# Nanobody mutants against a DUF5666 domain

The target is a DUF5666 domain-containing protein from unclassified Gemmatimonadota.

Target sequence: MRYLPRAAALAAILVTPALTSAPVQPSTYTYRGTVHTVQPRAGSLELITGVGFALRLVQMRAVAATRIEKAGVAIALADLKPGDVVRADCRRTTMGLVADRIIEIDGTAAR

Starting nanobody (numbered sequentially, like the target): EVQLVESGGGLVQAGGSLRLSCVASGITVGDAFLAWYRQPPGNERDWVATIYRGAILSADSVKGRFTVSRDNAKNTLYLQMNSLEPEDTATYYCWDFRRKIWGQGTLVTVSS

In silico complex, binder last:
């Protein structure tokens, strides 16, 4: 019996592209402004935003899942008043902006 | 202390005009963030117009009919109301967004 040296196996390295599923990132829009109008029965909120002489109105909806906080305490949409300064984290939908979270910004959080 | 005092309301026939005044004390109107609101009888308070620095925003229902202006020497905000309609009947309020202060209001009645 003759021993044959092992032939070197050609390993074809198949470089498969790393199919990394990136996490689906929610489309979130942050608006910072002064409460202009609130329509609690309609579930709507309008902010005044902008800089200098360019004021804009940003309208959004508050739904049952919307979390609204004032001074760290959960409140209802009806408890937001004109003049409250807020940050609103929103999703854009085919029916407009829907707020996920609205946080009143106190004077201590200015600028 | 900050005070806002509205005046100039009254009874006017449809198609008529009125000018409302909001005299401020404790703030400077030229730098203030102010608005006019109105409350029709038995209804909620509705936004009319907002002024901040050189920018004016108005509700669609009053565009072209109502004009906001100010007189810094008198520390007064004005609402000029033209082509008045019965639906404009309300108590009109001045509002300071920063101080969250309402005036006492002035009643406007528009008769047909």
């Amino acid at each position: 019996m003759r021993y044959l040296p092992r032939a070197a196996a050609l390993a074809a390295i198949l470089v498969t592209p790393a199919l990394t599923s990136a996490p689906v990132q929610p489309s979130t829009y942050t608006y910072r402004g002064t409460v202009h109008t609130v329509q609690p029965r309609a579930g709507s909120l309008e902010l005044i935003t902008g800089v200098g002489f360019a004021l804009r109105l940003v309208q959004m909806r508050a739904v049952a899942a919307t979390r609204i906080e004032k001074a760290g305490v959960a409140i209802a949409l009806a408890d937001l008043k004109p003049g409250d300064v807020v940050r609103a984290d929103c999703r854009r939908t085919t029916m407009g902006l829907v707020a996920d979270r609205i946080i009143e910004i106190d004077g201590t959080a200015a600028r | 202390e900050v005070q806002l005092v509205e005046s100039g309301g009254g009874l006017v026939q449809a198609g008529g005009s009125l000018r409302l005044s909001c005299v401020a004390s404790g703030i400077t109107v030229g730098d203030a963030f102010l608005a006019w609101y109105r409350q029709p009888p038995g209804n909620e308070r509705d936004w009319v117009a907002t002024i901040y620095r050189g920018a004016i925003l108005s509700a669609d229902s009053v565009k072209g009919r109502f004009t906001v202006s100010r007189d810094n020497a008198k520390n007064t905000l004005y609402l000029q109301m033209n082509s008045l309609e019965p639906e404009d009947t309300a108590t009109y309020y001045c509002w300071d967004f920063r101080r969250k202060i309402w005036g006492q209001g002035t009643l406007v009645t528009v008769s047909s």

All structures and outcomes here are computed from a structural model, so they are plausible predictions that no measurement has confirmed.

## Leucine 57 to phenylalanine

Changing the binder's leucine 57 to phenylalanine makes predicted binding much stronger. This CDR2 position rests against target Leu55 and Leu57 both before and after, and binder Thr50 now also packs against target His36. In this setting, the larger ring may cover the greasy leucine patch more fully. The mutant becomes the parent.

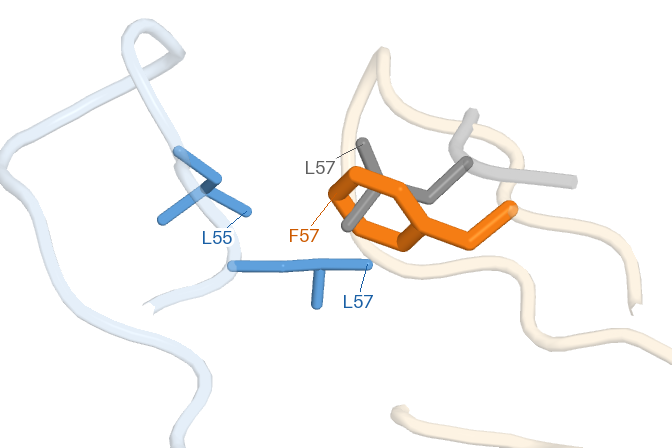
Binder leucine 57 to phenylalanine beside target Leu55 and Leu57, with the old side chain gray, the new one orange and target residues blue. Here and below, any dashes link polar atoms that lie close in one sampled model; the discussion ignores those that don't recur across predictions.

## Alanine 55 to glycine

With alanine 55 changed to glycine in CDR2, the nanobody is expected to be a weaker binder. Alanine's methyl group touches target Leu55, whereas glycine makes no lasting contact. Losing that hydrophobic contact, and perhaps loosening the loop, would explain the drop. Ala55 stays.

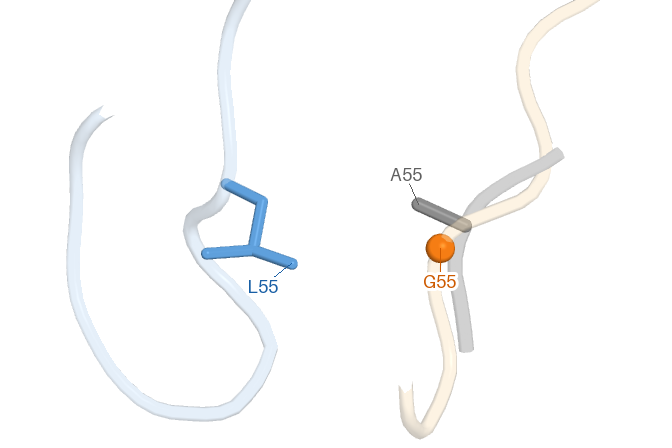
Binder alanine 55 to glycine, with target Leu55.

## Tyrosine 52 to asparagine, phenylalanine 57 to leucine

Tyrosine 52 to asparagine plus phenylalanine 57 to leucine comes out far behind in the prediction. Binder Asn52 still meets target Leu55, but offers a small polar amide in place of a ring. The restored binder Leu57 touches target Leu55, Arg56 and Leu57. Binder Phe97 picks up target Thr34 and Ile48, while packing is lost between binder Trp47 and target Thr37, and between binder Thr50 and target His36. Undoing the earlier gain may account for much of the loss, and the parent stands.

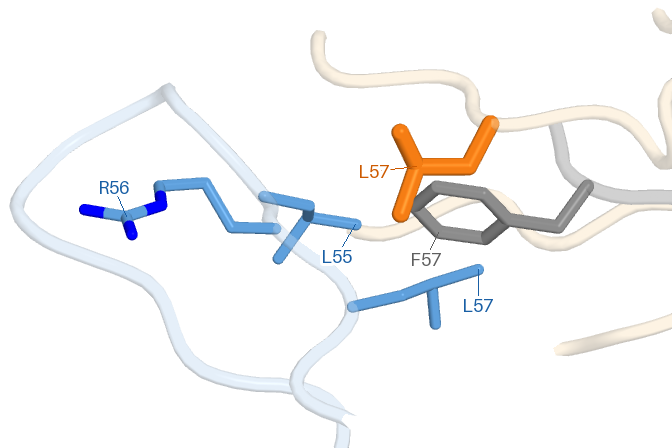
Binder phenylalanine 57 to leucine, with target Leu55, Arg56 and Leu57.

## Phenylalanine 33 to methionine, glycine 54 to tyrosine

Predicted binding is essentially unchanged by phenylalanine 33 to methionine with glycine 54 to tyrosine. In CDR1, methionine covers target Thr34 and Ile48 as the ring did. In CDR2, tyrosine lies against target Phe53, which glycine only grazed. Both replacements could be neutral, or they could cancel, and neither is kept.

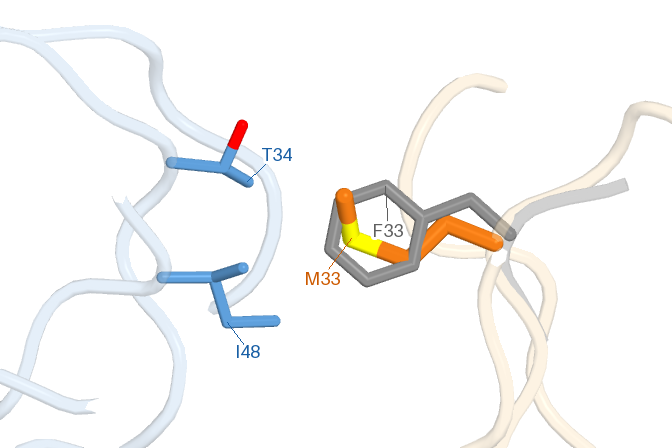
Binder phenylalanine 33 to methionine, with target Thr34 and Ile48.

## Alanine 55 to leucine, phenylalanine 97 to tyrosine

Pairing alanine 55 to leucine with phenylalanine 97 to tyrosine is computed to be favorable. Binder Leu55 presents more hydrophobic surface to target Leu55. In CDR3, Tyr97 keeps the ring's contacts with target His36, Pro82 and Gly83, and adds a hydrogen bond to the His36 backbone. Binder Trp47 gives up its hydrogen bond to His36, and binder Phe57 leaves target Leu55. Either replacement could supply the gain, and both enter the new parent.

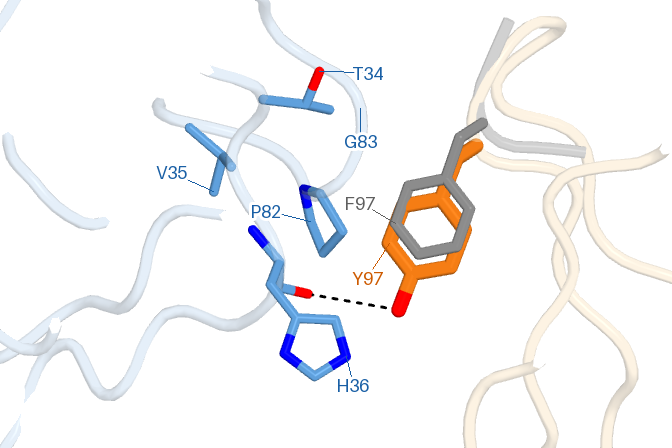
Binder phenylalanine 97 to tyrosine, with target His36, Pro82 and Gly83.

## Phenylalanine 33 to tyrosine, phenylalanine 57 to tryptophan

Predicted binding is weaker after phenylalanine 33 to tyrosine and phenylalanine 57 to tryptophan. Binder Tyr33 retains target Thr34 and Ile48, and binder Trp57 reaches beyond target Leu57 to Ile48 and Leu55. The contacts do not explain the loss, although crowding or a buried, unpaired hydroxyl might. Both phenylalanines stay.

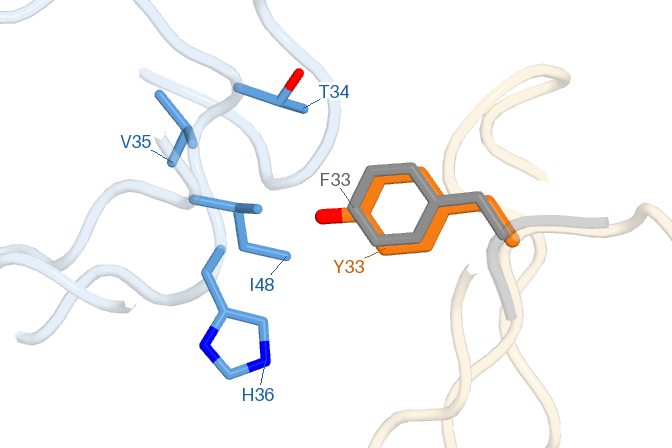
Binder phenylalanine 33 to tyrosine, with target Thr34 and Ile48.

## Tryptophan 95 to isoleucine, arginine 98 to isoleucine

The mutant with tryptophan 95 and arginine 98 both changed to isoleucine is expected to be a much weaker binder. The model cannot place it reliably on the target, so only the old CDR3 contacts offer clues. Trp95 lies against target Pro82, while Arg98 just brushes target Ala109 and Ala110. Flat rings suit proline, making tryptophan the more obvious loss, though that is not tested separately. The parent is retained.

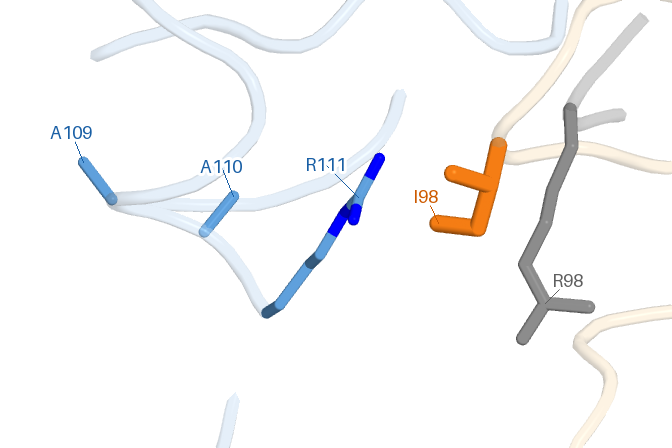
Binder arginine 98 to isoleucine, with target Ala109, Ala110 and Arg111.

## Tyrosine 52 to proline, tyrosine 97 to phenylalanine

Tyrosine 52 to proline with tyrosine 97 to phenylalanine is computed to be highly unfavorable, and the binding geometry becomes uncertain. In the parent, Tyr52 contacts target Ile48 and Leu55 and hydrogen-bonds to the backbone of target Arg111. Proline removes that ring and may distort CDR2. Phe97 lacks the hydroxyl for bonding to target His36, but earlier parents accommodate it, so proline is the likelier cause. Both tyrosines remain.

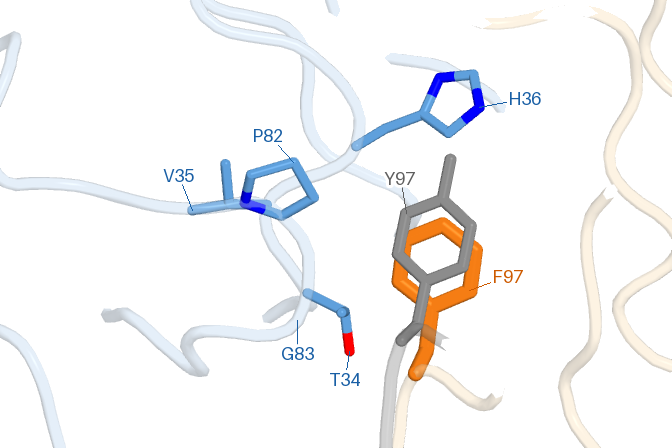
Binder tyrosine 97 to phenylalanine, with target Thr34, His36, Pro82 and Gly83.

## Threonine 50 to asparagine, tyrosine 97 to phenylalanine

Combining threonine 50 to asparagine with tyrosine 97 to phenylalanine gives far weaker predicted binding. Binder Thr50, in CDR2, both packs against and hydrogen-bonds to target His36, and Tyr97 bonds to the same residue's backbone. Asparagine is polar too, but has a different reach and shape. No dependable complex emerges, possibly because the hold on His36 is disturbed from both sides. The mutant is dropped.

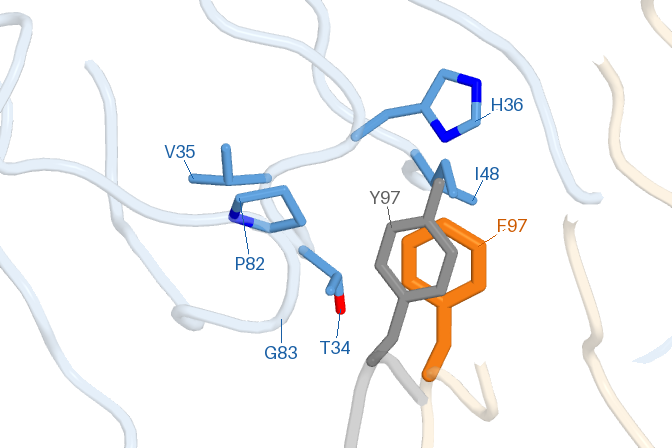
Binder tyrosine 97 to phenylalanine, with target His36, Ile48, Pro82 and Gly83.

## Phenylalanine 33 to threonine, arginine 98 to tyrosine

Phenylalanine 33 to threonine with arginine 98 to tyrosine falls far behind in the prediction, with no trustworthy placement. Threonine is probably too short to cover target Thr34 and Ile48 as binder Phe33 does. Binder Arg98 has only marginal target contact, though replacing it could still alter CDR3. Neither replacement is adopted.

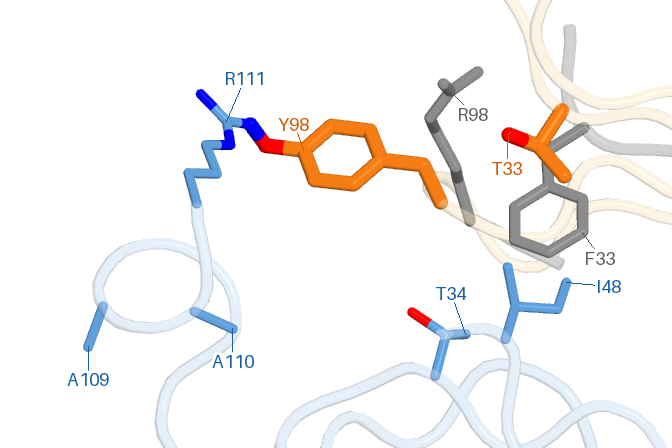
Binder arginine 98 to tyrosine and phenylalanine 33 to threonine, with target Thr34, Ile48, Ala109 and Ala110.

## Threonine 50 to proline, arginine 98 to glycine

With threonine 50 changed to proline and arginine 98 to glycine, predicted binding is much weaker. Proline cannot reproduce threonine's hydrogen bond to target His36, and glycine may make CDR3 floppier. These remain guesses, since the model settles on no clear arrangement. The parent carries on.

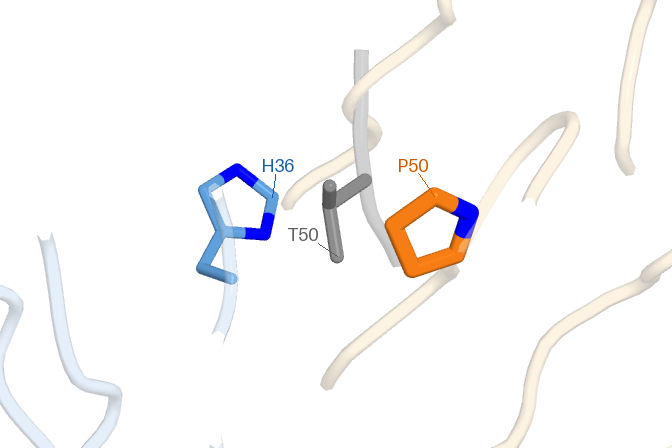
Binder threonine 50 to proline, with target His36.

## Phenylalanine 33 to methionine, arginine 53 to lysine

Phenylalanine 33 to methionine alongside arginine 53 to lysine is computed to be unfavorable. Binder Met33 now keeps target Ile48 but misses Thr34. In CDR2, Arg53 lies along target Gly52 and Phe53, whereas lysine contacts target Leu55 instead. Binder Tyr52 also loses target Ile48. Keeping the positive charge does not preserve the packing in this pair, and both replacements are discarded.

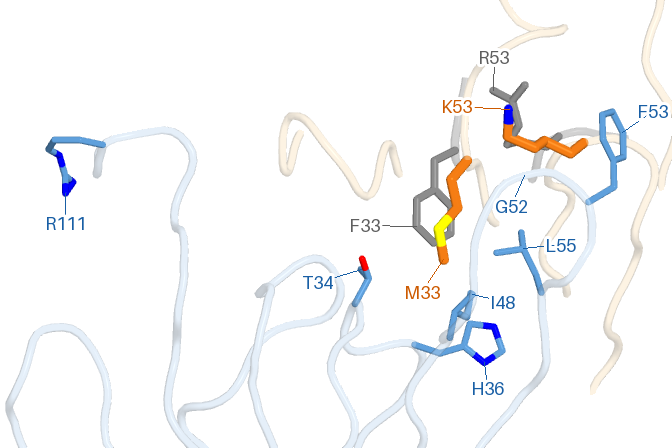
Binder arginine 53 to lysine and phenylalanine 33 to methionine, with target Thr34, Ile48, Gly52, Phe53 and Leu55.

## Threonine 50 to glycine, leucine 55 to isoleucine

Threonine 50 to glycine and leucine 55 to isoleucine yield what is expected to be a far weaker binder, with an unresolved orientation. Glycine leaves no side chain to meet target His36. Isoleucine remains hydrophobic, though its branching might fit target Leu55 differently. Losing threonine seems the greater disruption, but the effects cannot be separated. The parent is unchanged.

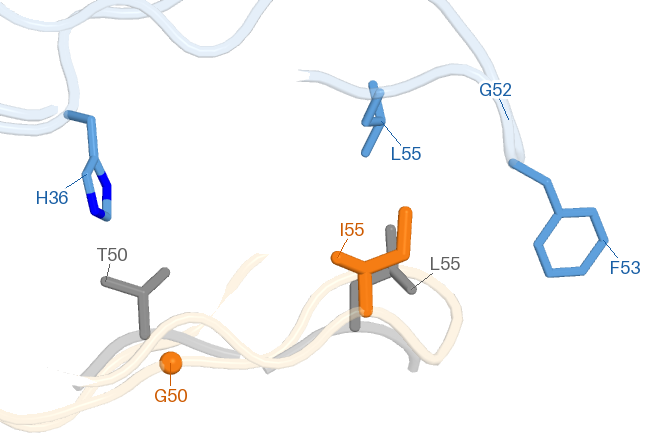
Binder leucine 55 to isoleucine and threonine 50 to glycine, with target His36 and Leu55.

## Phenylalanine 33 to tryptophan, threonine 50 to alanine

The prediction puts phenylalanine 33 to tryptophan with threonine 50 to alanine far behind the parent. Tryptophan may be too bulky for the space by target Thr34 and Ile48, and alanine has no hydroxyl to offer target His36. With no reliable complex to inspect, either could be responsible, and neither goes forward.

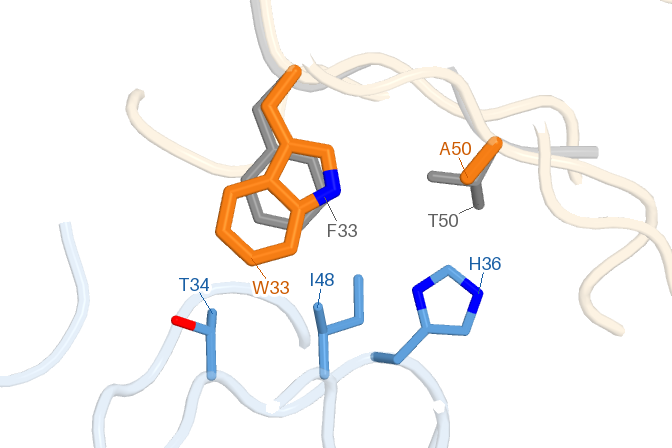
Binder phenylalanine 33 to tryptophan and threonine 50 to alanine, with target Thr34, His36 and Ile48.

## Tyrosine 52 to leucine, tyrosine 97 to arginine

Predicted binding is much weaker for tyrosine 52 to leucine with tyrosine 97 to arginine, and its geometry is in doubt. Leucine cannot supply Tyr52's hydrogen bond to target Arg111. Arginine puts a flexible, charged chain where a ring sits against target His36, Pro82 and Gly83, probably a poor match. The parent keeps both rings.

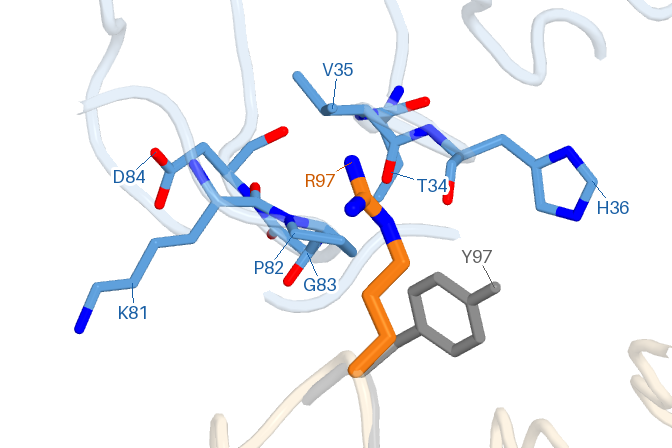
Binder tyrosine 97 to arginine, overlaid on the parent's pose, with target His36, Pro82 and Gly83.

## Arginine 53 to histidine

On its own, arginine 53 to histidine comes out behind in the prediction. Like lysine, histidine leaves target Gly52 and Phe53 and touches target Leu55. This suggests that a polar side chain on Leu55 does not repay the lost contact with the Gly52 part of the loop. Arg53 stays in the parent.

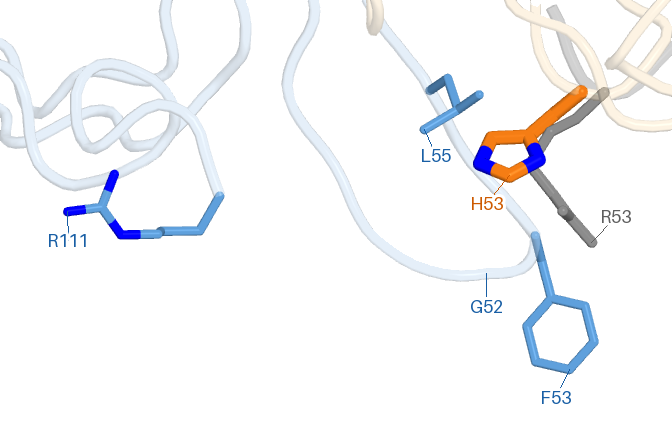
Binder arginine 53 to histidine, with target Gly52, Phe53 and Leu55.

## Arginine 53 to leucine, phenylalanine 57 to leucine

Arginine 53 to leucine with phenylalanine 57 to leucine is expected to give a stronger binder. Binder Leu53 gives up target Phe53 but keeps Gly52 and adds a hydrophobic contact with target Leu55. Position 57 goes from packing against target Leu57 to only skimming the surface. Binder Leu55 gains target Ile48 as binder Tyr52 loses it, binder Tyr97 reaches target Thr34, and binder Arg98 hydrogen-bonds to Thr34.

The leucines now at binder positions 53 and 55 may make the ring at 57 unnecessary, though neither replacement is isolated here. This mutant becomes the parent.

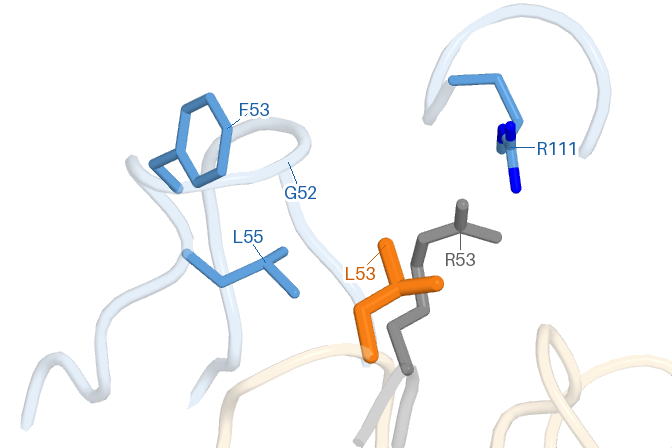
Binder arginine 53 to leucine, with target Gly52, Phe53 and Leu55.

## Phenylalanine 33 to aspartate, tyrosine 52 to glutamine

Phenylalanine 33 to aspartate with tyrosine 52 to glutamine is computed to be strongly unfavorable, and the model finds no convincing fit. The parent's rings cover target Thr34, Ile48 and Leu55. Burying a charge and an amide against this largely nonpolar surface would probably be costly. The parent is kept.

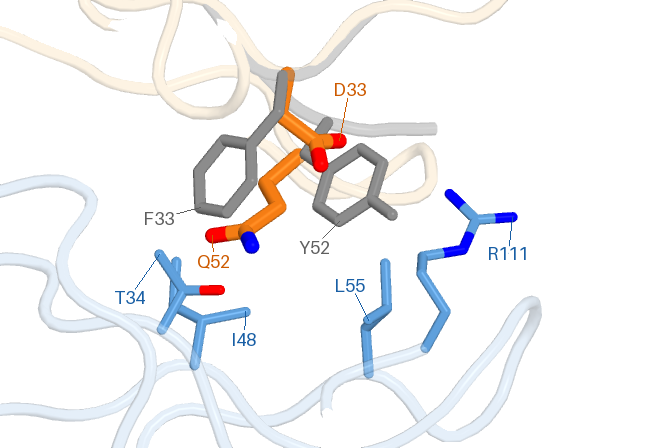
Binder tyrosine 52 to glutamine and phenylalanine 33 to aspartate, overlaid on the parent's pose, with target Thr34, Ile48 and Leu55.

## The resulting nanobody

The best design overall carries arginine 53 to leucine, alanine 55 to leucine and phenylalanine 97 to tyrosine, with position 57 back at its original leucine. Its predicted binding is much stronger than the starting nanobody's, and its interface is modelled with confidence.

Final sequence: EVQLVESGGGLVQAGGSLRLSCVASGITVGDAFLAWYRQPPGNERDWVATIYLGLILSADSVKGRFTVSRDNAKNTLYLQMNSLEPEDTATYYCWDYRRKIWGQGTLVTVSS

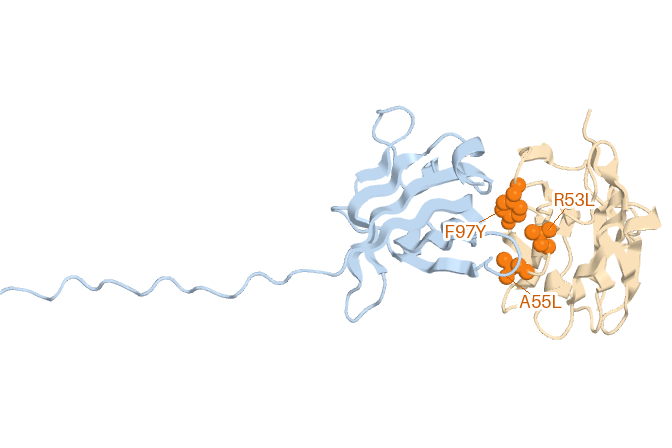
The whole final complex, with the target pale blue, the binder pale orange and side chains that differ from the start as orange spheres.

## What this target wants from a binder

The predictions favor a mix of rings and hydrogen bonds around target His36. Binder Tyr97 and framework Tyr37 bond to its backbone, while Thr50 and framework Trp47 both bond to it and pack against it. The small, hydroxyl-bearing Thr50 looks worth preserving, since every mutant that replaces it falls far behind, though always with another replacement present.

Around target Ile48 and Leu55, the model prefers hydrophobic cover: phenylalanine at binder position 33, tyrosine at 52, and leucines at 53 and 55. Position 57 depends on context, with phenylalanine favored in the starting design and leucine sufficient in the final one. In CDR3, Trp95 rests on target Pro82, Arg98 bonds to target Thr34, and Lys100 forms a salt bridge with target Asp84. Binder positions 37, 47 and 100 are never varied, so their importance is inferred from contacts alone.

Single replacements argue against glycine at binder position 55 and histidine at 53. Paired ones suggest avoiding small or charged residues at 33, and keeping the rings at 52, 95 and 97. Extra bulk is no guarantee either, as mutants with tryptophan at 33 or 57 come out behind in the prediction.